Side-chain changes in a minibinder against a zinc-binding domain-containing protein

The target is a zinc-binding domain-containing protein from Sphingomonadaceae: MQTRDGITHDHDRQTTSIFEAAHWGYTVKVECRCRRVGLFEPHGLWWKFHRKGWTDDFRDAVRCFYCTSCSKRYGRKVRPVSIETTRQPLRIKFPPPDEREWKKAVSRHRG

The starting minibinder, our first reference: NPLSKRDREIVTIILRIIEMQVDGDAPVDEIERNLRSLIAELENPRARRIMERLAKDWLAFLRAFRAAEQ

Predicted structure:
Amino acid sequence: MQTRDGITHDHDRQTTSIFEAAHWGYTVKVECRCRRVGLFEPHGLWWKFHRKGWTDDFRDAVRCFYCTSCSKRYGRKVRPVSIETTRQPLRIKFPPPDEREWKKAVSRHRG
Amino acid sequence: NPLSKRDREIVTIILRIIEMQVDGDAPVDEIERNLRSLIAELENPRARRIMERLAKDWLAFLRAFRAAEQ
């Protein structure tokens, strides 16, 4: 299938941040050891992280989520075990970013 | 009656909100408003009642859980 620029790309393997997920149009999938998942729309998720000053690299961002069921069971926040991109369309939507701030982030990312 | 495709999608979104949360100071009232808005879009009245009960129980847990974090 064609990508946004008419060239077929496999960005899934190289997408490692919420910003990149938003830029390339992937859903952010977060999964707990108990196999419960969250599917997040990436632009609003990025905006939430950006406003909080949180690092959005997947390795760091995974620690900013918690599984409700496990946290209830163990009485403390239980962090998911993975965060990755997916093409699944069902997703939790946070408020979208301010358009000017999003464009600045895209410009800085490209160089 | 079986759920329509539309109602099944809404139920799935509600469950995803309940199952995985992001840290931060998002007010429980904001989360409640979002859940109420989604539940109100359900056309099947039985599905609406089930989701209302589930959301109520989950919000009670969330309030208690946040209170215990002090």

Every structure and every effect on binding described here comes from computation, not from experiment.

1. With F61L and E69Q in the binder, is predicted binding to the target tightened or loosened? Loosened, by the look of it. In the reference's third helix, F61 rests against target T68 and K72, while E69 forms a salt bridge with target K77. The variant gives up both an aromatic ring and a negative charge, and it cannot be placed reliably on the target. Either loss could be responsible, and neither change is kept.

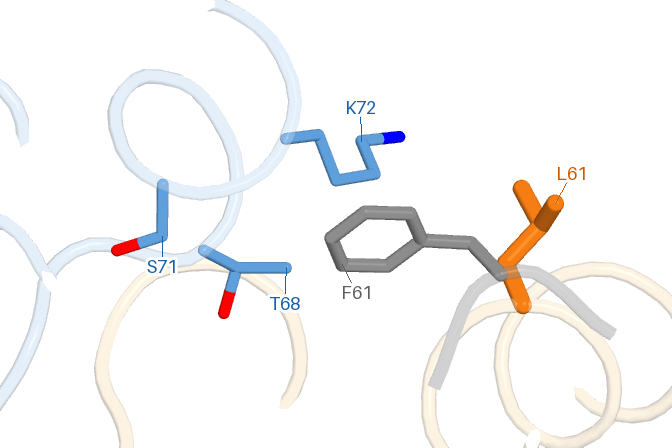
F61L beside target T68, S71 and K72, with the old side chain in gray, the new one in orange and target residues in blue. The close-ups each come from a single predicted structure, whose polar contacts are dashed; the text counts only contacts that most of the models share.

2. Can you tell me whether D23A and G24K make this a weaker binder? Yes, it is predicted to be weaker. Binder loop residue D23 normally forms salt bridges with target K77 and R79, leans on W54 and shares a backbone hydrogen bond with C64. Its neighbour G24 only grazes target K52 and W54. No dependable complex emerges, but removing an acid and adding a lysine plausibly suits this positive patch poorly. The reference stands.

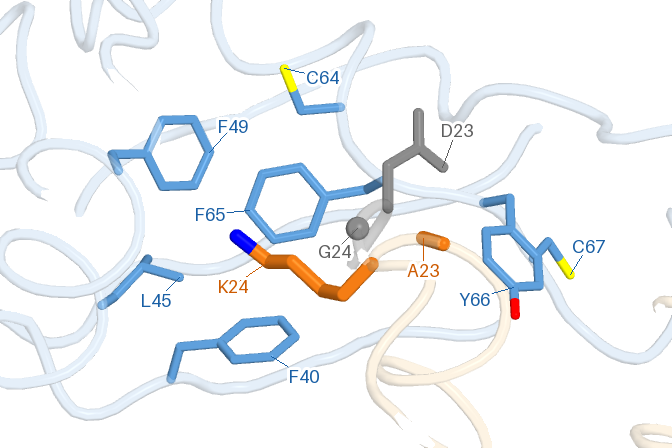
The D23A, G24K variant laid onto the earlier design's pose, with target F40, C64, F65 and Y66.

3. Would the A26W variant bind the target less well than the reference? No, it is expected to bind about as well. The binder's loop alanine hardly reaches target K48, whereas tryptophan lies against both K48 and F94. Meanwhile, binder M20 loses touch with target V37. Covering more surface here brings no apparent net benefit, so alanine stays.

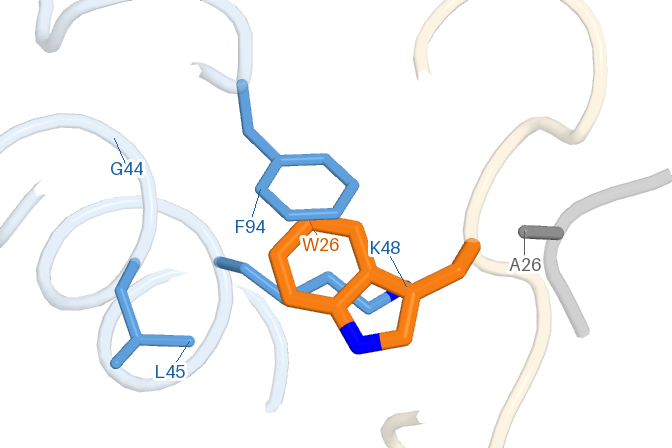
A26W with target G44, L45, K48 and F94.

4. How would binding shift if the binder took on F65L? It would probably not shift, according to the prediction. From the third helix, binder F65 contacts target Y66, S71, R76 and K77. Leucine retains Y66 and K77, which suggests that a smaller hydrophobic side chain can supply the packing that matters. The reference keeps its phenylalanine.

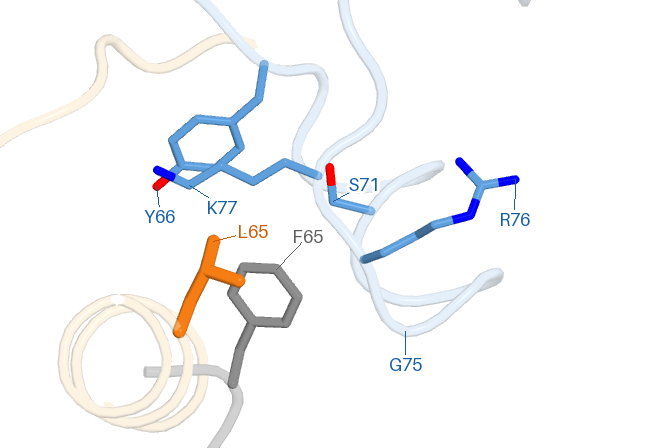
F65L near target Y66, S71, R76 and K77.

5. Does a variant with D23V and G24I hold onto the target as well as the reference? No, its predicted hold is weaker, and we set it aside. Valine cannot reproduce the salt bridges from binder D23 to target K77 and R79, and branched side chains may restrict the loop's shape. Both explanations are inferences, since the variant's position on the target is uncertain.

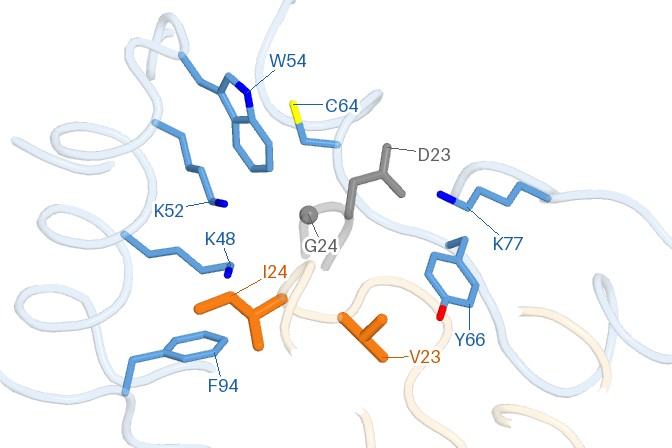
The D23V, G24I variant superimposed on the earlier design's pose, with target K52, W54, C64 and K77.

6. How would you describe binding with D23W and G24I, compared with the reference? It is computed to be weaker. Tryptophan offers a broad ring where binder D23 meets target W54, but no charge for K77 and R79, and no convincing bound arrangement results. The pair is dropped. Because each of these loop pairs also replaces G24, we cannot separate the value of the acid from that of the flexible glycine.

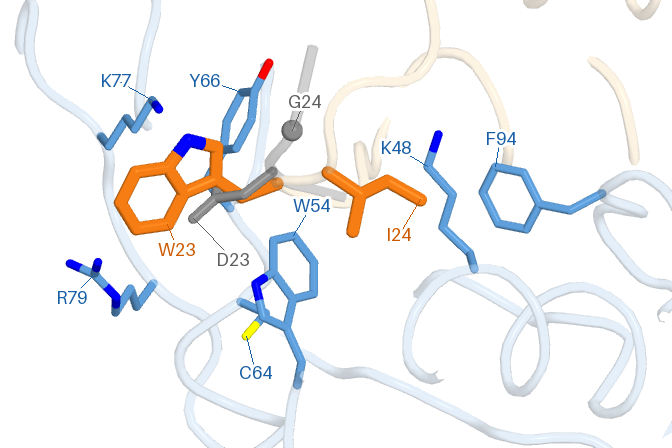
D23W and G24I among target W54, C64, K77 and R79.

7. With V22Y, is the modelled grip on the target tightened or loosened? Loosened, it seems. V22 sits on the binder's short strand, surrounded by target F40, K48, W54, F65 and F94. Tyrosine may be too long or too polar for this largely aromatic pocket, although there is no trustworthy structure of the variant complex to confirm that. Tyrosine is not adopted.

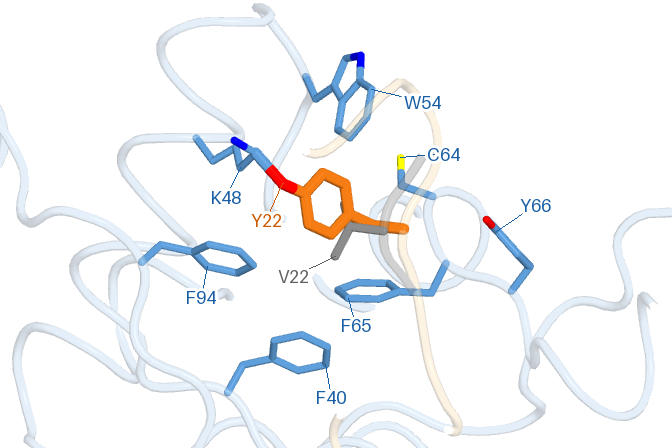
V22Y amid target F40, K48, W54, F65 and F94.

8. Might you tell me whether M20I weakens the binder? Not weaker, just equivalent in the prediction. Binder M20, also on the strand, reaches into a broad pocket that includes target V30, V37, F40, F65 and C67. Isoleucine keeps those neighbours, gives up E31, Y66 and P80, and picks up R36. The pocket appears to accept different hydrophobic shapes, and methionine remains in the reference.

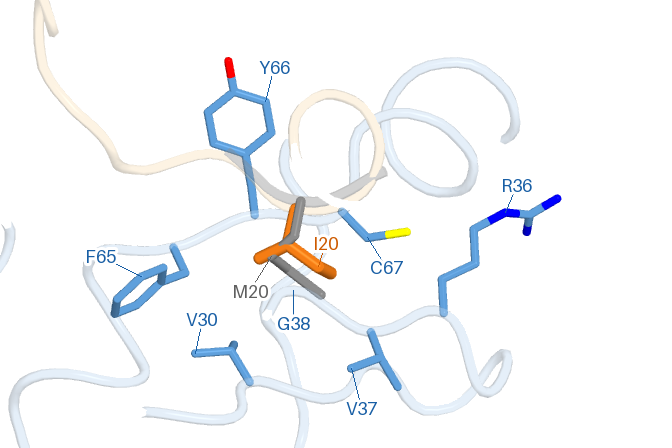
M20I with target V30, R36, V37, F65 and C67.

9. Would a variant carrying E19N and V22I bind less well than the reference? No, it is predicted to bind better. At the end of the binder's first helix, N19 preserves the contact with target R36 and the backbone hydrogen bond with T68, and adds a hydrogen bond to the V37 backbone. Binder I22 stays against target W54, F65 and F94, though not F40 or K48. The new bond or the slightly larger hydrophobic group could explain the gain. Both changes enter the reference.

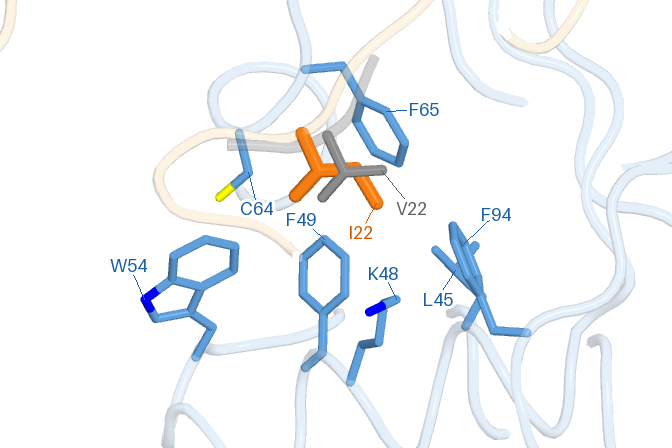
V22I with target K48, W54, F65 and F94.

10. How would binding shift if this new reference took on R16D? It would be expected to strengthen. In the first helix, binder R16 lies against target L39. Aspartate instead hydrogen-bonds to the L39 backbone, touches R91 and I92, and forms a salt bridge with R91. Some contacts elsewhere lapse, including the bond from binder N19 to target V37. A shorter side chain without positive charge probably sits more comfortably near target R91, and D16 is carried forward.

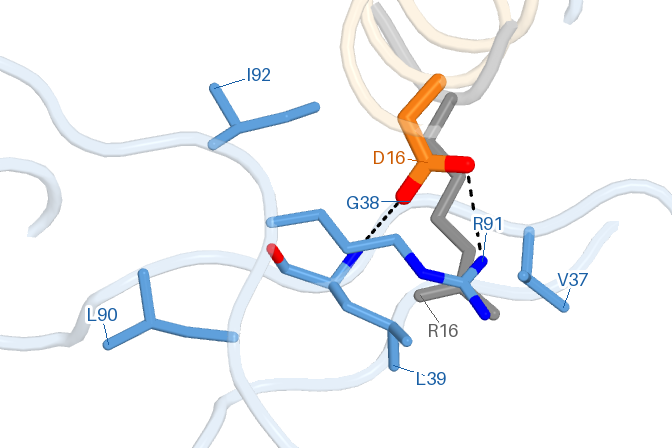
R16D beside target L39, R91 and I92.

11. Does the F65G variant hold onto the target as well as before? No, its computed hold is far weaker. Glycine keeps none of binder F65's packing against target Y66, S71, R76 and K77, and binder D16 loses its hydrogen bond to target L39. Since leucine is tolerated in round 4, the position seems to need hydrophobic bulk more than a ring. Glycine may also destabilize the helix. F65 stays.

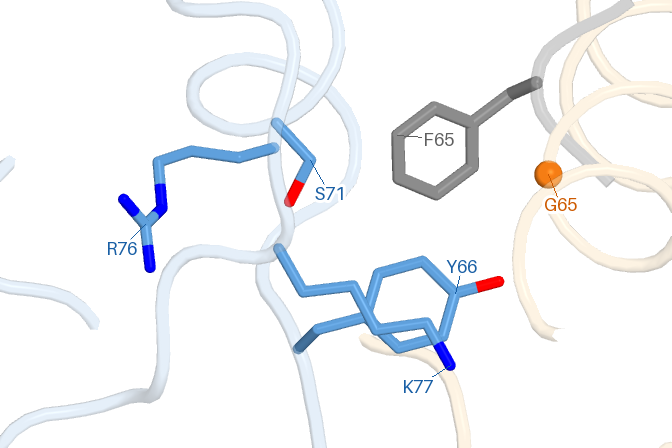
F65G opposite target Y66, S71, R76 and K77.

12. How does the F61G variant bind compared with the reference? Much more weakly, the prediction says. The change removes the ring that the binder lays against target T68 and K72, and the variant finds no well-defined placement. Lost packing and a more flexible third helix are both reasonable explanations. We retain F61.

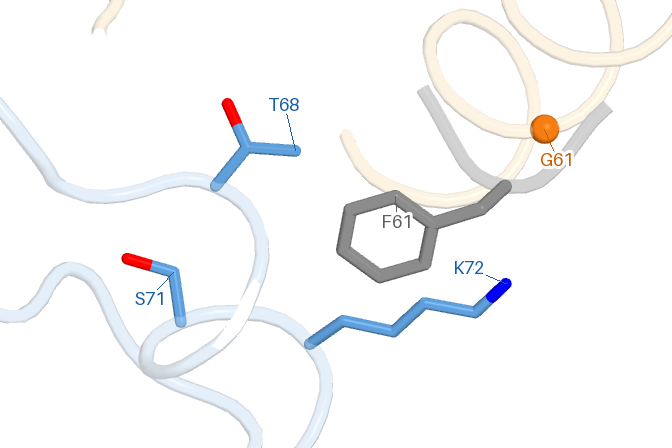
F61G opposite target T68, S71 and K72.

13. With W58F, is predicted binding tightened or loosened? Tightened, by all appearances, and this variant becomes the reference. Either ring at this third-helix position touches target T68. Elsewhere, binder D16 loses its hydrogen bond to target L39, and binder M20 its contact with target G38. The smaller ring may fit more easily, but the contacts do not explain the gain.

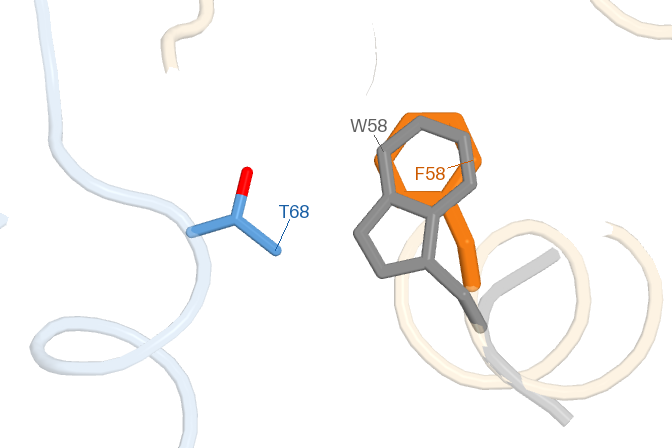
W58F next to target T68.

14. Could you say whether Q21F together with F65L makes a weaker binder? Yes, a far weaker one by prediction. Binder Q21 rests on target Y66 and pairs with it backbone to backbone, while binder F65 also covers Y66. The variant cannot be positioned with confidence and is discarded. F65L alone is neutral in round 4, albeit in an earlier reference, so suspicion falls on a bulky ring disturbing the strand pairing, or on the combination.

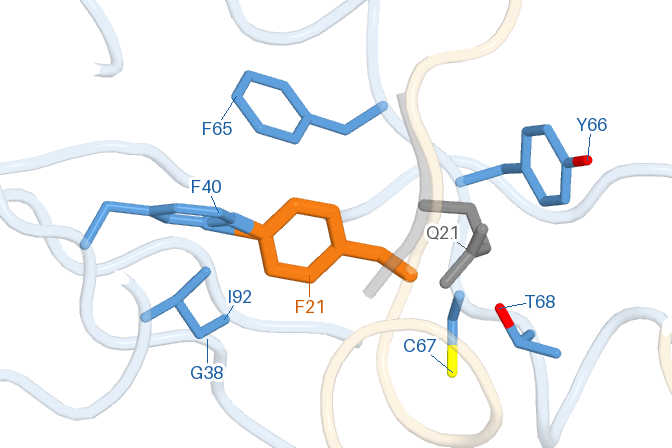
Q21F with target F65, Y66, C67 and T68.

15. Would a variant with I22P and D29E bind less well than the reference? Yes, far less well, as modelled. Proline keeps binder I22's contacts with target K48, F65 and F94 but loses W54. Position 29, in the binder's second helix, makes no lasting target contact with either acid. Proline is therefore the likelier cause, since its constrained backbone suits a strand poorly, though the round does not isolate it. Neither change is kept.

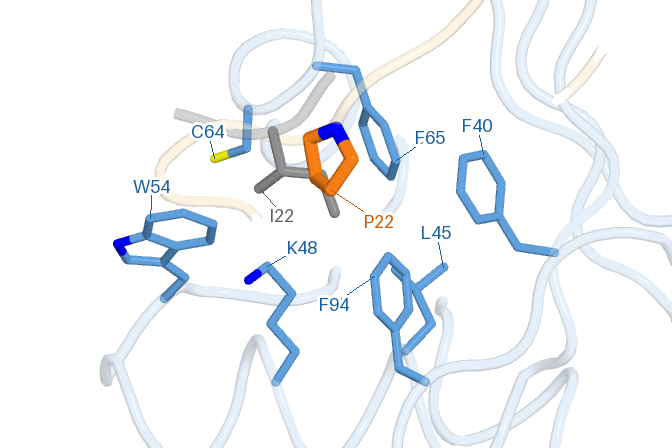
I22P among target K48, W54, F65 and F94.

16. How would binding move if the binder took on D16S and E69M? It would probably strengthen, going by the computation. In the current reference, binder D16 touches only target I92. Serine keeps that contact, adds G38 and restores the hydrogen bond to the L39 backbone. Binder M69 packs against target K77 in place of a salt bridge, and binder I13 now meets target I92. The compact hydroxyl, the nonpolar contact along the lysine, or both may help. The two changes go forward together.

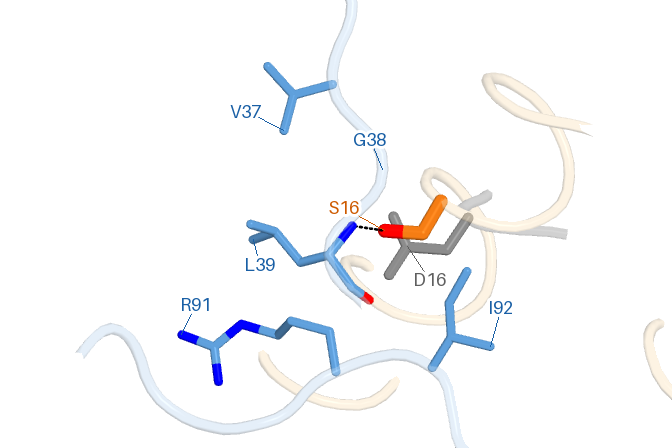
D16S beside target G38, L39, R91 and I92.

17. Does the M20V variant hold on as well as this reference? Yes, just as well, by prediction. Valine keeps target V30, G38 and F40 and gains F65, while giving up methionine's reach to E31, C32, V37, C67 and P80. As with isoleucine, a hydrophobic group in the heart of the pocket seems to be enough. With no gain, M20 stays.

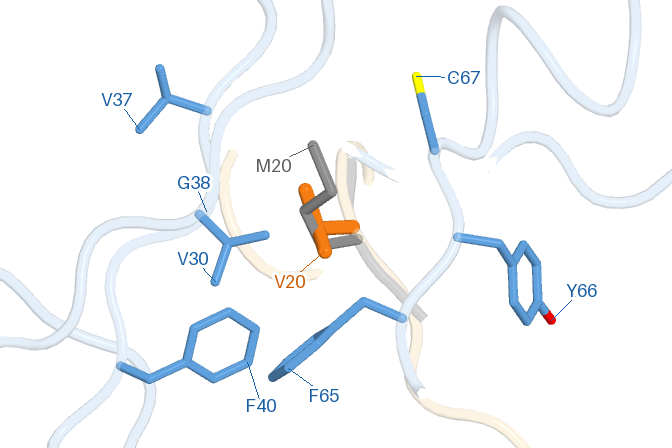
M20V with target V30, G38, F40 and F65.

18. How would you describe the I17W variant's binding next to the reference's? It is predicted to be far weaker. Binder I17, on the first helix, makes a hydrophobic contact with target I92. Tryptophan is much larger and may crowd that junction, but the modelled complex is too uncertain to show a particular clash. Isoleucine remains.

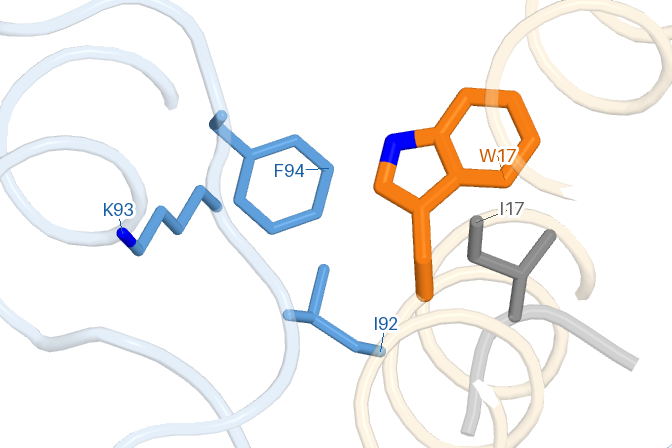
The I17W variant laid onto the earlier design's pose, with target I92, K93 and F94.

19. With D23G and F61S, is computed binding tightened or loosened? Greatly loosened, by the look of it. Binder G23 keeps the backbone hydrogen bond with target C64 but loses the W54 contact and the salt bridges to K77 and R79. Binder S61 touches and hydrogen-bonds to target K72, yet no longer covers T68 and S71. Those hydrogen bonds apparently cannot make up for the lost charge and packing, though we cannot divide the cost between the changes. The reference is unchanged.

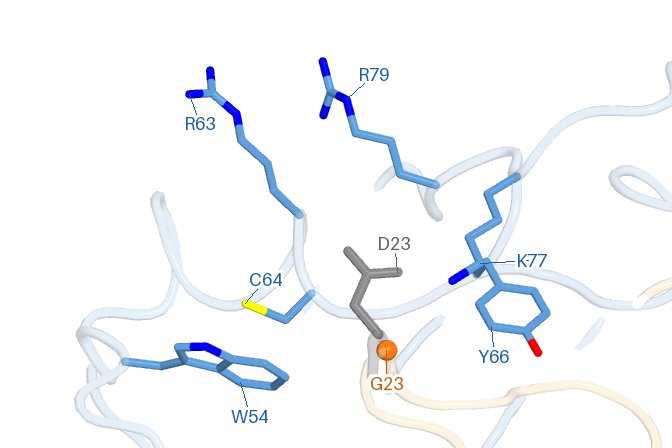
D23G near target W54, C64, K77 and R79.

The best design overall is the reference from round 16, which is predicted to bind far better than the starting minibinder: NPLSKRDREIVTIILSIINMQIDGDAPVDEIERNLRSLIAELENPRARRIMERLAKDFLAFLRAFRAAMQ

It differs from the start by R16S, E19N, V22I, W58F and E69M.

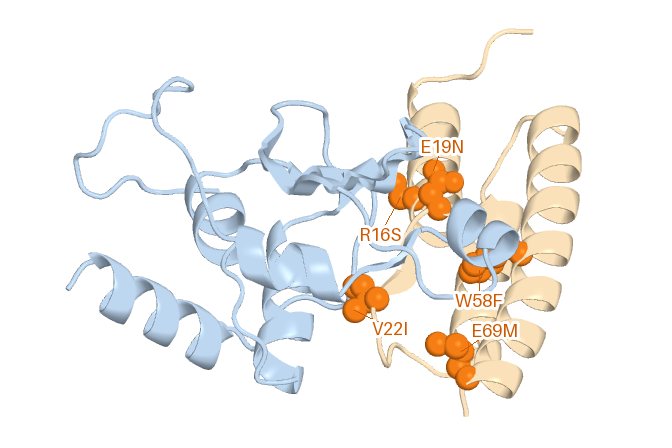
The whole final complex, with the target in pale blue, the binder in pale orange and the side chains that differ from the start as orange spheres.

What, then, does this target want from a binder? The predictions favor an extended segment in which binder residues 19, 21 and 23 pair with the backbone of target T68, Y66 and C64. Between them, binder position 20 accepts methionine, isoleucine or valine, and position 22 suits a compact hydrophobic side chain facing target W54, F65 and F94. Isoleucine there, together with N19, fares best. In the following loop, the preferred pair is D23 and G24, which sets an acid beside target K77 and R79.

On the binder's first helix, the predictions favor a short polar residue at 16, near the target L39 backbone, and isoleucine at 17 against target I92. On the third helix, they favor a hydrophobic face across target Y66, T68, K72 and K77: phenylalanine at 58 and 61, and phenylalanine or leucine at 65. Methionine at 69 is supported only in company with S16.

The same predictions argue against large aromatic residues at binder positions 17 and 22, and against glycine at 61 or 65. On the less direct evidence of paired changes, they also discourage phenylalanine at 21, proline at 22 and giving up the acid at 23.